# Editing an antibody Fv against a bacterial protein

The target is the Large polyvalent protein-associated domain-containing protein, from bacteria.

Target sequence: MFGAYKTKANKITGITWAEIGKKAMMHFKIIAARTKRRPYVRSAYFRKEKIFLELFWHHLYEKQNVRDKARRAKYFLCAIELIEHSRIAPTVKENPNRHGEMLYRFFGTAANGDAFVVQIKEVKRTGEKWLMSVFPKE

Starting Fv, with the heavy and light chains each numbered sequentially: VH: EVQLVQSGAEVKKPGSSVKVSCKASGYTFTDYDMHWVRQAPGQGLEWIGEIDPELGITKYNQKFKDRATLTVDKSTSTAYMELSSLRSEDTAVYYCARTYIEPFLRVFGVWGQGTLVTVSS VL: DIQMTQSPSSVSASVGDRVTITCKASQSISDFLAWYQQKPGKSPKLLIYKAKTLASGVPSRFSDSGSGTDFTLTISSLQPEDFATYFCQQYFSLPLTFGGGTKVEIK

This is the structural model for those sequences.
């Protein structure tokens, strides 16, 4: 059984995707302003390796269901904190849909107790790691 | 109806600067990223940069980073692109472009009419 | 930077013809591709984004196939109003980059 990292951060508040997505994107843009090219944060578990963030947004925007987008975006700050501070081991598997990729799932609990998952993709050839998705654990 | 209306054509000498305006209407100006793209005569499109009108945060194509400056005036819902140290190869139509449905997805659904900037001796 | 190579540079076709335009990325861009139509003297108009999603009001005769590096825009039955130049654009990473364009001319 894998442990869960309890964040100090809470879920982003709001009702609509437009509101929640804007708040989450504002936080992302502040992170992105600190970097010259591809926005990233450094992972505690991966020994300060860069975790690139833009793939999360691309995948999120691909979703058709605005309630699903909002539900996931609420955890953006929790996901960032988890990546930067958690040393708790994730689950690991090869991507069943893409040869040469590893998928890591980290488990978290927001400050109010709500459970969530952070999924990181690794490209094995280069070692590059990307925040792929964030979603509630129900 | 969402509209982007740009300032008029300009003729400039090499070494000078140009500042193109883009007045937005029909939507909440600070909710959507604004981009600038240029097109030399008979050529394709080249991305210059983007600005978040609420935060003022910019990203530039490295090709233009030392010469291009993107700004906004929230009170007039107007974006500006300034290009300095002009050369003849900067002769192009300059467009402002707003993101489509997702405010921060880098796909352009609304374009200004374009501003021709001619750089000649 | 991700380079977008578009072919052909021009095509002459008759009304009713099927027209295909290809766009090749120098590295994988997943499905983060858009297509634009530009008529002479006009601003570009968004046709397709997310590789295969039609923008609002775009006729169903426009479609895209492919993913990763190789993408094809198809006009299934060319209409007189389709005379224009077409551009692809990647939005996988900055800087945003465009294909060189394909001019579609009516015979």
């Amino acid at each position: 059984m894998f442990g869960a990292y309890k964040t100090k951060a809470n879920k982003i508040t709001g009702i609509t995707w437009a509101e929640i997505g804007k708040k989450a994107m504002m936080h992302f843009k502040i992170i992105a302003a600190r970097t010259k090219r591809r926005p990233y944060v450094r992972s505690a578990y991966f020994r300060k390796e860069k975790i690139f963030l833009e793939l999360f947004w691309h995948h999120l925007y691909e979703k058709q269901n605005v309630r699903d987008k909002a539900r996931r975006a609420k955890y953006f700050l929790c996901a960032i904190e988890l990546i930067e501070h958690s040393r708790i081991a994730p689950t690991v598997k090869e991507n069943p849909n893409r040869h040469g990729e590893m998928l890591y799932r980290f488990f978290g609990t927001a400050a109010n107790g709500d459970a969530f998952v952070v999924q990181i993709k690794e490209v094995k050839r280069t070692g590059e790691k990307w925040l792929m998705s964030v979603f509630p654990k129900e | 109806e969402v509209q982007l209306v740009q300032s008029g054509a300009e003729v400039k000498k090499p070494g000078s600067s140009v500042k193109v305006s883009c007045k937005a209407s029909g939507y909440t100006f600070t909710d959507y990223d604004m981009h600038w793209v240029r097109q030399a005569p008979g050529q394709g499109l080249e991305w210059i940069g983007e600005i978040d009108p609420e935060l003022g945060i910019t990203k530039y194509n490295q090709k233009f980073k030392d010469r291009a400056t993107l700004t906004v005036d929230k009170s007039t819902s107007t974006a500006y692109m300034e290009l300095s140290s002009l050369r003849s190869e900067d002769t192009a139509v300059y467009y402002c472009a707003r993101t489509y449905i997702e405010p921060f997805l880098r796909v352009f659904g609304v374009w200004g009419q374009g501003t021709l900037v001619t750089v000649s001796s | 930077d991700i380079q977008m190579t578009q072919s052909p540079s021009s095509v002459s076709a008759s009304v009713g013809d099927r027209v295909t335009i290809t766009c090749k990325a120098s590295q994988s861009i997943s499905d983060f591709l858009a297509w634009y139509q530009q008529k002479p003297g006009k601003s570009p108009k968004l046709l397709i984004y997310k590789a295969k999603t039609l923008a609002s009001g775009v006729p169903s005769r426009f479609s895209d196939s492919g993913s990763g590096t190789d993408f094809t825009l198809t006009i299934s039955s060319l209409q007189p109003e389709d005379f224009a130049t077409y551009f692809c654009q990647q939005y996988f990473s900055l800087p945003l980059t465009f294909g060189g364009g394909t001019k579609v001319e009516i015979k």

Structures and outcomes alike are computed rather than measured, with each binding effect predicted from a modelled interface.

## Candidate 1: heavy L55I

Does heavy L55I raise, lower or preserve binding relative to the starting design, our first baseline?

Result: It lowers predicted binding sharply. In CDR-H2, Leu55 rests against target Met26 and Lys29, but with isoleucine the complex cannot be modelled reliably. Both side chains are hydrophobic, so branching nearer the backbone may be what spoils the fit. Leu55 stays.

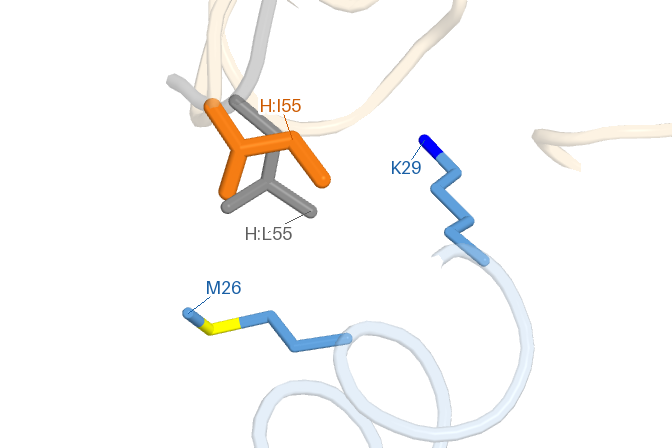
Heavy L55I, with the old side chain in gray, the new one in orange and target Met26 and Lys29 in blue. Throughout, dashed lines are the polar contacts of just the one model drawn; the text goes by what most predictions agree on, which may be fewer bonds.

## Candidate 2: heavy F104E

If we make heavy F104E, do we lose affinity?

Result: Yes, predicted affinity falls steeply. Phe104 in CDR-H3 lies against target Met25 and Lys29, and no dependable binding arrangement emerges with glutamate. Although an acid could pair with lysine, this site probably needs a nonpolar surface. Phe104 stays.

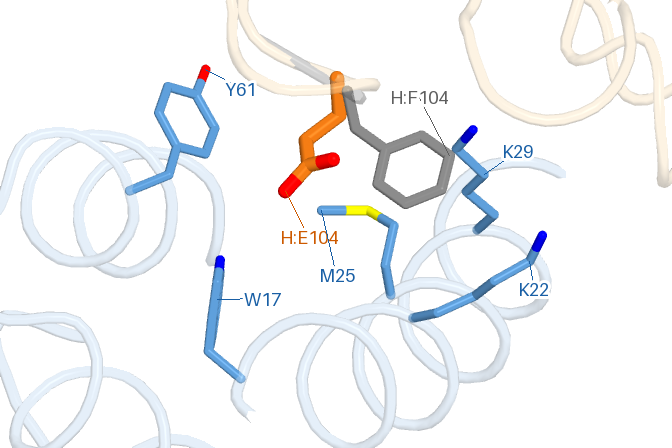
Heavy F104E with target Trp17, Lys22, Met25, Lys29 and Tyr61.

## Candidate 3: light D31T

Does light D31T weaken or strengthen the binder's grip on the target?

Result: It greatly strengthens the predicted grip. Asp31 in CDR-L1 sits near target Glu62, another negative charge. Thr31 makes no lasting contact, which suggests that the benefit comes from removing repulsion.

CDR-H3 also adjusts: Glu102 gains a hydrogen bond to target His58, Pro103 meets target Tyr61 and Phe104 meets target Phe28. The losses include the salt bridge from heavy Glu102 to target Lys69. Light D31T joins the baseline.

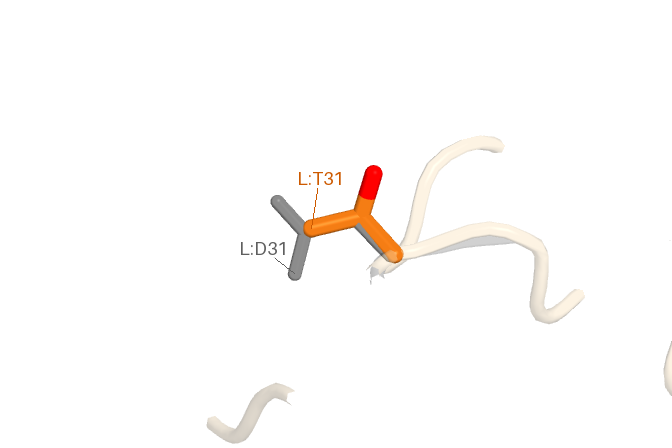
Light D31T, with the old binder laid onto the new pose and no target residue close enough to draw.

## Candidate 4: heavy R106H

Claim: the heavy R106H variant is a better binder than the baseline. Agree or disagree?

Result: Disagree; it is predicted to bind far worse. Arg106 in CDR-H3 forms a salt bridge with target Glu54, while the histidine variant cannot be placed on the target with confidence. Shorter and mostly uncharged, histidine probably cannot sustain that pairing. Arg106 stays.

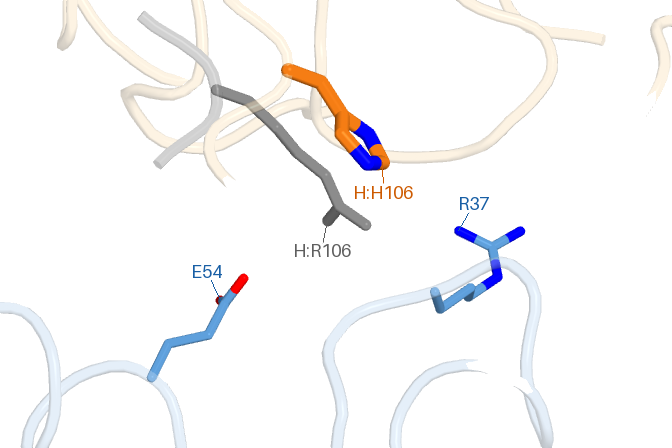
Heavy R106H with target Arg37 and Glu54.

## Candidate 5: heavy G109A

Does heavy G109A raise, lower or preserve binding to the target?

Result: It lowers computed binding by a wide margin. Neither residue at this CDR-H3 position touches the target consistently, yet the binder shifts. Despite some new packing, it loses contacts that include heavy Asp31's salt bridge to target Lys22 and heavy Glu102's hydrogen bond to target His58. Glycine may permit a loop shape that alanine disfavors. Gly109 stays.

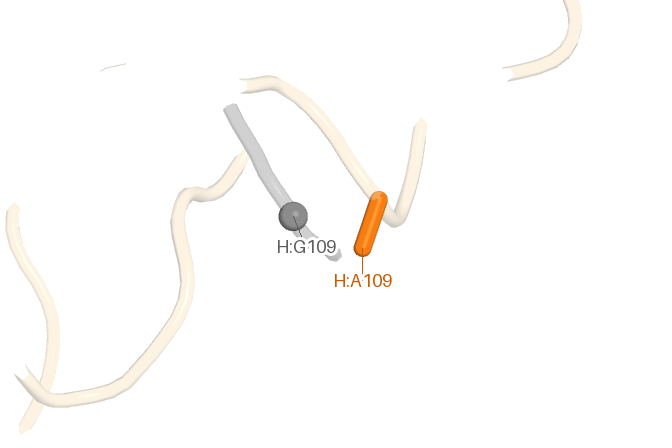
Heavy G109A, with no target residue near enough to be drawn.

## Candidate 6: heavy P103W

If we make heavy P103W, do we lose affinity?

Result: Yes, expected affinity drops a long way. Pro103 in CDR-H3 nestles against target Met25 and Tyr61. Tryptophan keeps Met25 and reaches target Trp17, Gly21 and Lys22, but leaves Tyr61. Neighboring heavy Glu102 also loses its hydrogen bond to target His58 and its contact with Tyr61, so the bulky ring seems to disturb the loop's seating. Pro103 stays.

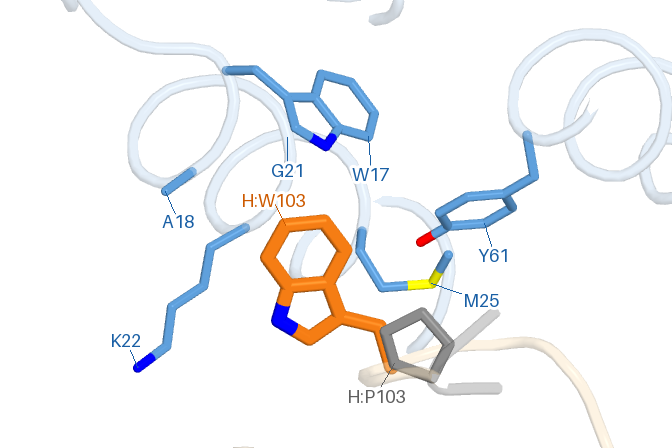
Heavy P103W with target Trp17, Ala18, Gly21, Lys22, Met25 and Tyr61.

## Candidate 7: heavy I57W

Would heavy I57W weaken or strengthen the hold on the target?

Result: It weakens the modelled hold severely. Ile57 in CDR-H2 touches target Lys29 and Ala33, and tryptophan keeps both while adding target Ile30. However, heavy Glu54 loses its salt bridge to target Lys22, and the backbone hydrogen bond between light Leu94 and target Arg37 disappears. Accommodating the larger ring may cost more elsewhere than it earns locally. Ile57 stays.

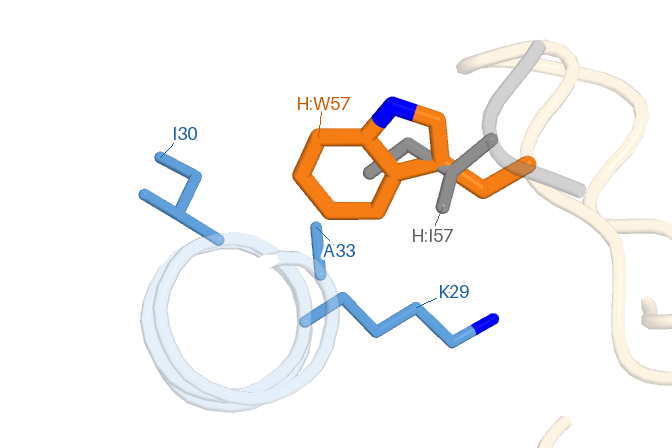
Heavy I57W with target Lys29, Ile30 and Ala33.

## Candidate 8: heavy P103Y

Claim: the heavy P103Y variant binds better than the baseline. Agree or disagree?

Result: Disagree; its predicted binding is much worse. Tyrosine retains proline's contacts with target Met25 and Tyr61 and adds target Lys22. As with tryptophan here, though, heavy Glu102 loses its hydrogen bond to target His58, and light Phe32 parts from target Trp130. Both results suggest that compact, rigid proline helps position the surrounding interface. Pro103 stays.

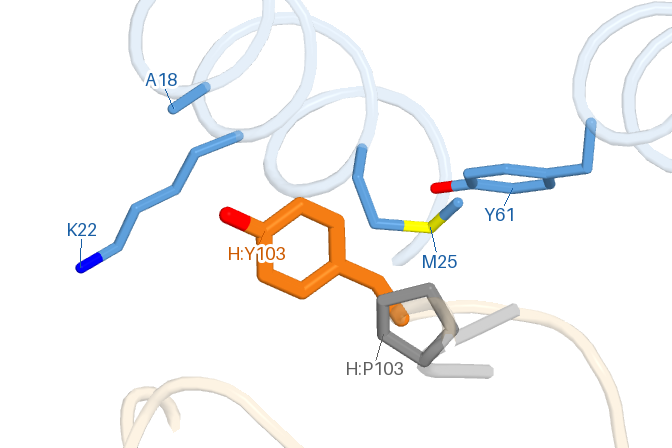
Heavy P103Y with target Ala18, Lys22, Met25 and Tyr61.

## Candidate 9: light F92L

Does light F92L raise, lower or preserve binding?

Result: It raises predicted binding. In CDR-L3, phenylalanine and leucine both lie against target Arg38 and Trp130, so the contacts alone do not explain the gain. The smaller hydrophobic side chain may simply fit more comfortably. Light F92L joins light D31T in the baseline.

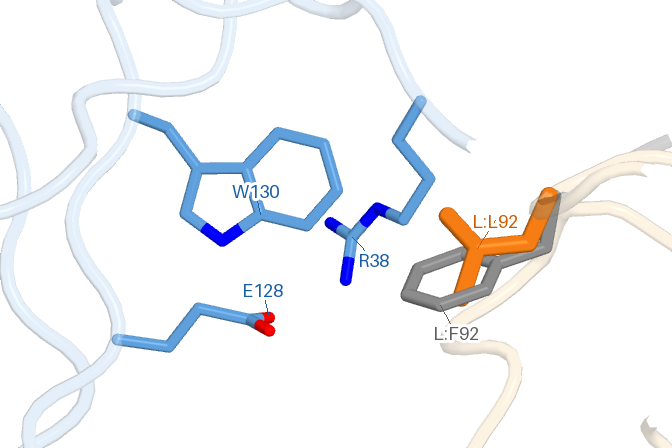
Light F92L with target Arg38, Glu128 and Trp130.

## Candidate 10: light S30Y

If we make light S30Y, do we lose affinity?

Result: No, we are predicted to gain it. Ser30 in CDR-L1 has no stable target partner. Tyrosine reaches across target Val123, Thr126, Glu128 and Trp130, forming hydrogen bonds to Thr126 and Glu128. A ring tipped with a hydroxyl appears well suited to this mixed polar and nonpolar patch. Meanwhile, heavy Phe104 trades target Trp57 for target Pro39 and Glu54. Light S30Y joins the baseline.

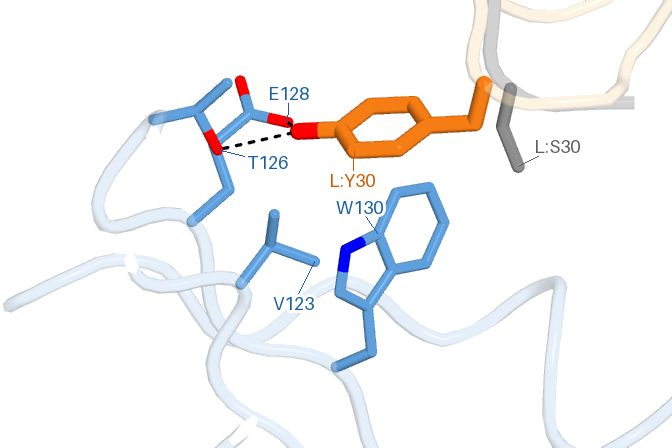
Light S30Y with target Val123, Thr126, Glu128 and Trp130.

## Candidate 11: light L92Q

Does light L92Q weaken or strengthen the binder's grip?

Result: It weakens the predicted grip greatly. Light Leu92 touches target Arg38 and Trp130, whereas glutamine keeps only Arg38. The salt bridge from light Asp1 to target Arg37 is among the other losses. A polar amide is probably a poorer partner for the tryptophan ring than leucine or phenylalanine. Leu92 stays.

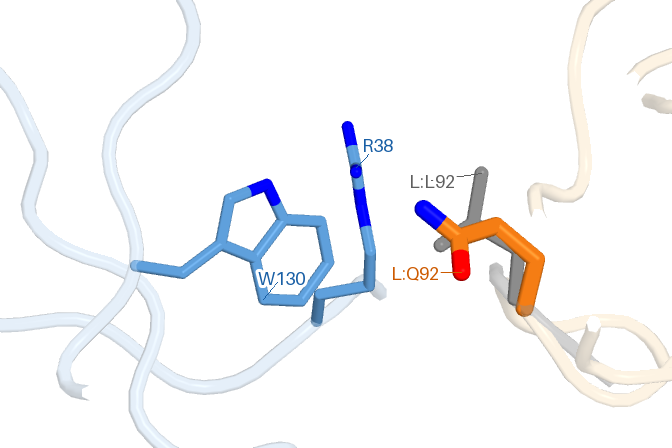
Light L92Q with target Arg38 and Trp130.

## Candidate 12: heavy K59Y

Claim: heavy K59Y makes a better binder than the baseline. Agree or disagree?

Result: Disagree; computed binding is far worse. Lys59 in CDR-H2 forms hydrogen bonds to the target backbone at Ala32, Ala33 and Thr35. Tyrosine leans on Ala32 but bonds only to Ala33. The binder shifts, and heavy Glu102 leaves target His58 and pairs with target Lys69. Lysine's flexible chain and charged tip likely suit the exposed carbonyls at this helix end better than a stiff ring does. Lys59 stays.

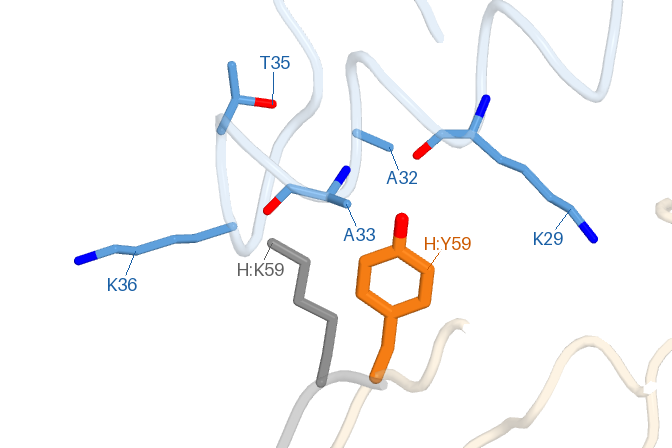
Heavy K59Y with target Lys29, Ala32, Ala33, Thr35 and Lys36.

## Candidate 13: light L92G

Is binding raised, lowered or preserved by light L92G?

Result: Predicted binding is lowered sharply. Glycine makes a backbone hydrogen bond to target Arg38 but gives up leucine's packing against that residue and target Trp130. Light Tyr30 also exchanges its hydrogen bond to target Thr126 for one to target Lys121. As with glutamine, the likely problem is the loss of nonpolar contact with Trp130. Leu92 stays.

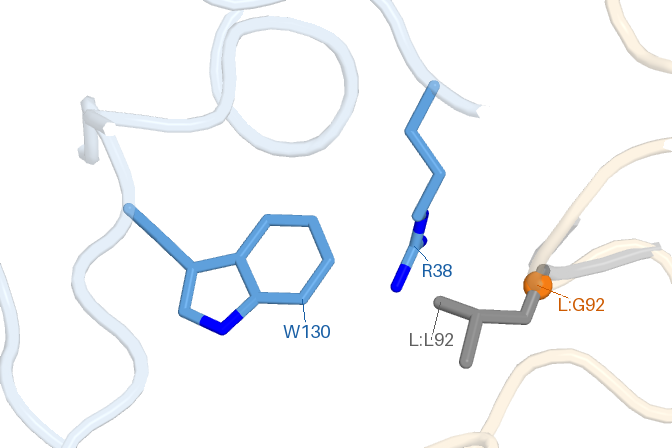
Light L92G with target Arg38 and Trp130.

## Candidate 14: light Y30R

If we make light Y30R, do we lose affinity?

Result: Yes, modelled affinity falls heavily. Arginine still touches target Trp130 but loses tyrosine's contacts with target Val123, Thr126 and Glu128. Its positive charge ends up near target Lys121 and forms no salt bridge with Glu128. Repulsion and lost contacts probably both contribute. Tyr30 stays.

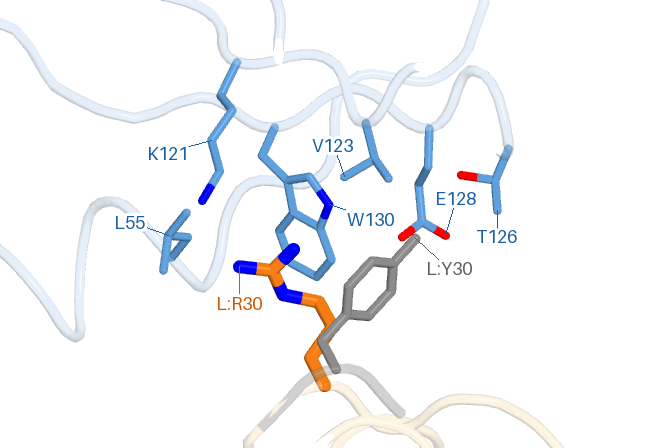
Light Y30R with target Leu55, Lys121, Val123, Thr126, Glu128 and Trp130.

## Candidate 15: heavy E54D

Does heavy E54D weaken or strengthen the grip on the target?

Result: Neither; the predicted grip is essentially unchanged. Either acid at this CDR-H2 position forms a salt bridge with target Lys22, whose flexibility probably makes up for the shorter side chain. The baseline keeps heavy Glu54.

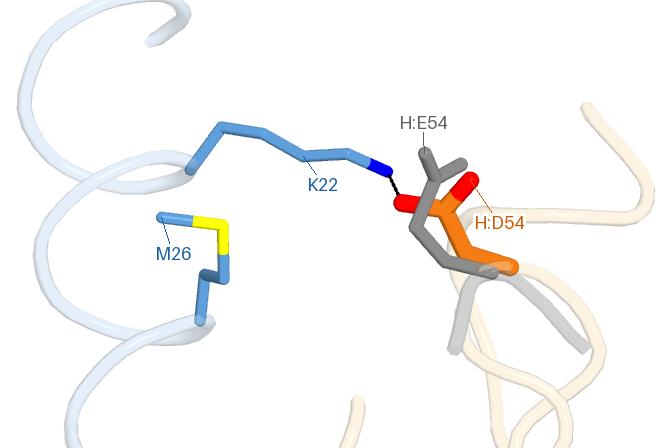
Heavy E54D with target Lys22 and Met26.

## The design with light S30Y/D31T/F92L

The best design overall carries light S30Y/D31T/F92L with an unchanged heavy chain, and it is predicted to bind far better than the start, with a confidently modelled interface.

Final sequence: VH: EVQLVQSGAEVKKPGSSVKVSCKASGYTFTDYDMHWVRQAPGQGLEWIGEIDPELGITKYNQKFKDRATLTVDKSTSTAYMELSSLRSEDTAVYYCARTYIEPFLRVFGVWGQGTLVTVSS VL: DIQMTQSPSSVSASVGDRVTITCKASQSIYTFLAWYQQKPGKSPKLLIYKAKTLASGVPSRFSDSGSGTDFTLTISSLQPEDFATYFCQQYLSLPLTFGGGTKVEIK

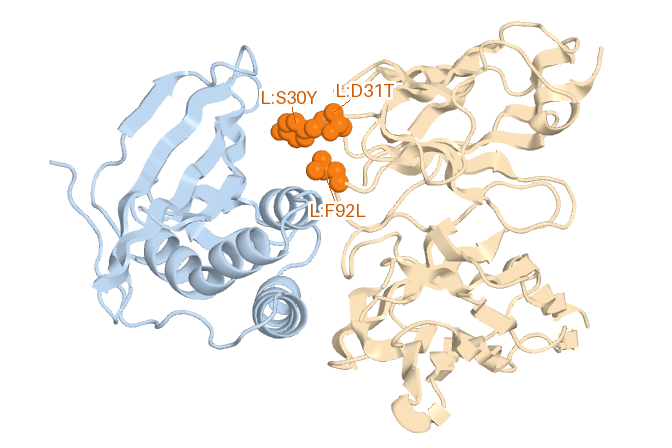
The whole final complex, with the target in pale blue, the binder in pale orange and the side chains of light S30Y/D31T/F92L as orange spheres.

## What this target wants from a binder

On the heavy chain, the predictions favor matched charges around a close-fitting nonpolar center. Acidic Asp31 and Glu54 pair with target Lys22, and aspartate serves about equally well at heavy 54. Heavy Asp33 and Asp52 pair with target Lys29, heavy Arg106 with target Glu54, and heavy Lys59 bonds to the backbone around target Ala33. Heavy Leu55, Ile57, Pro103 and Phe104 cover the target helix from Met25 to Ala33, while heavy Glu102 bonds to target His58.

On the light chain, they favor tyrosine at 30 for the patch around target Glu128, a neutral residue such as threonine at 31 near target Glu62, and a medium-sized hydrophobic residue such as leucine at 92 against target Arg38 and Trp130.

The predictions argue against placing like charges near target Glu62 or Lys121, making light 92 polar or tiny, and putting an acid at heavy 104 or aromatic bulk at heavy 57, 59 or 103. Even the modest-looking heavy edits L55I, R106H and G109A carry large predicted costs.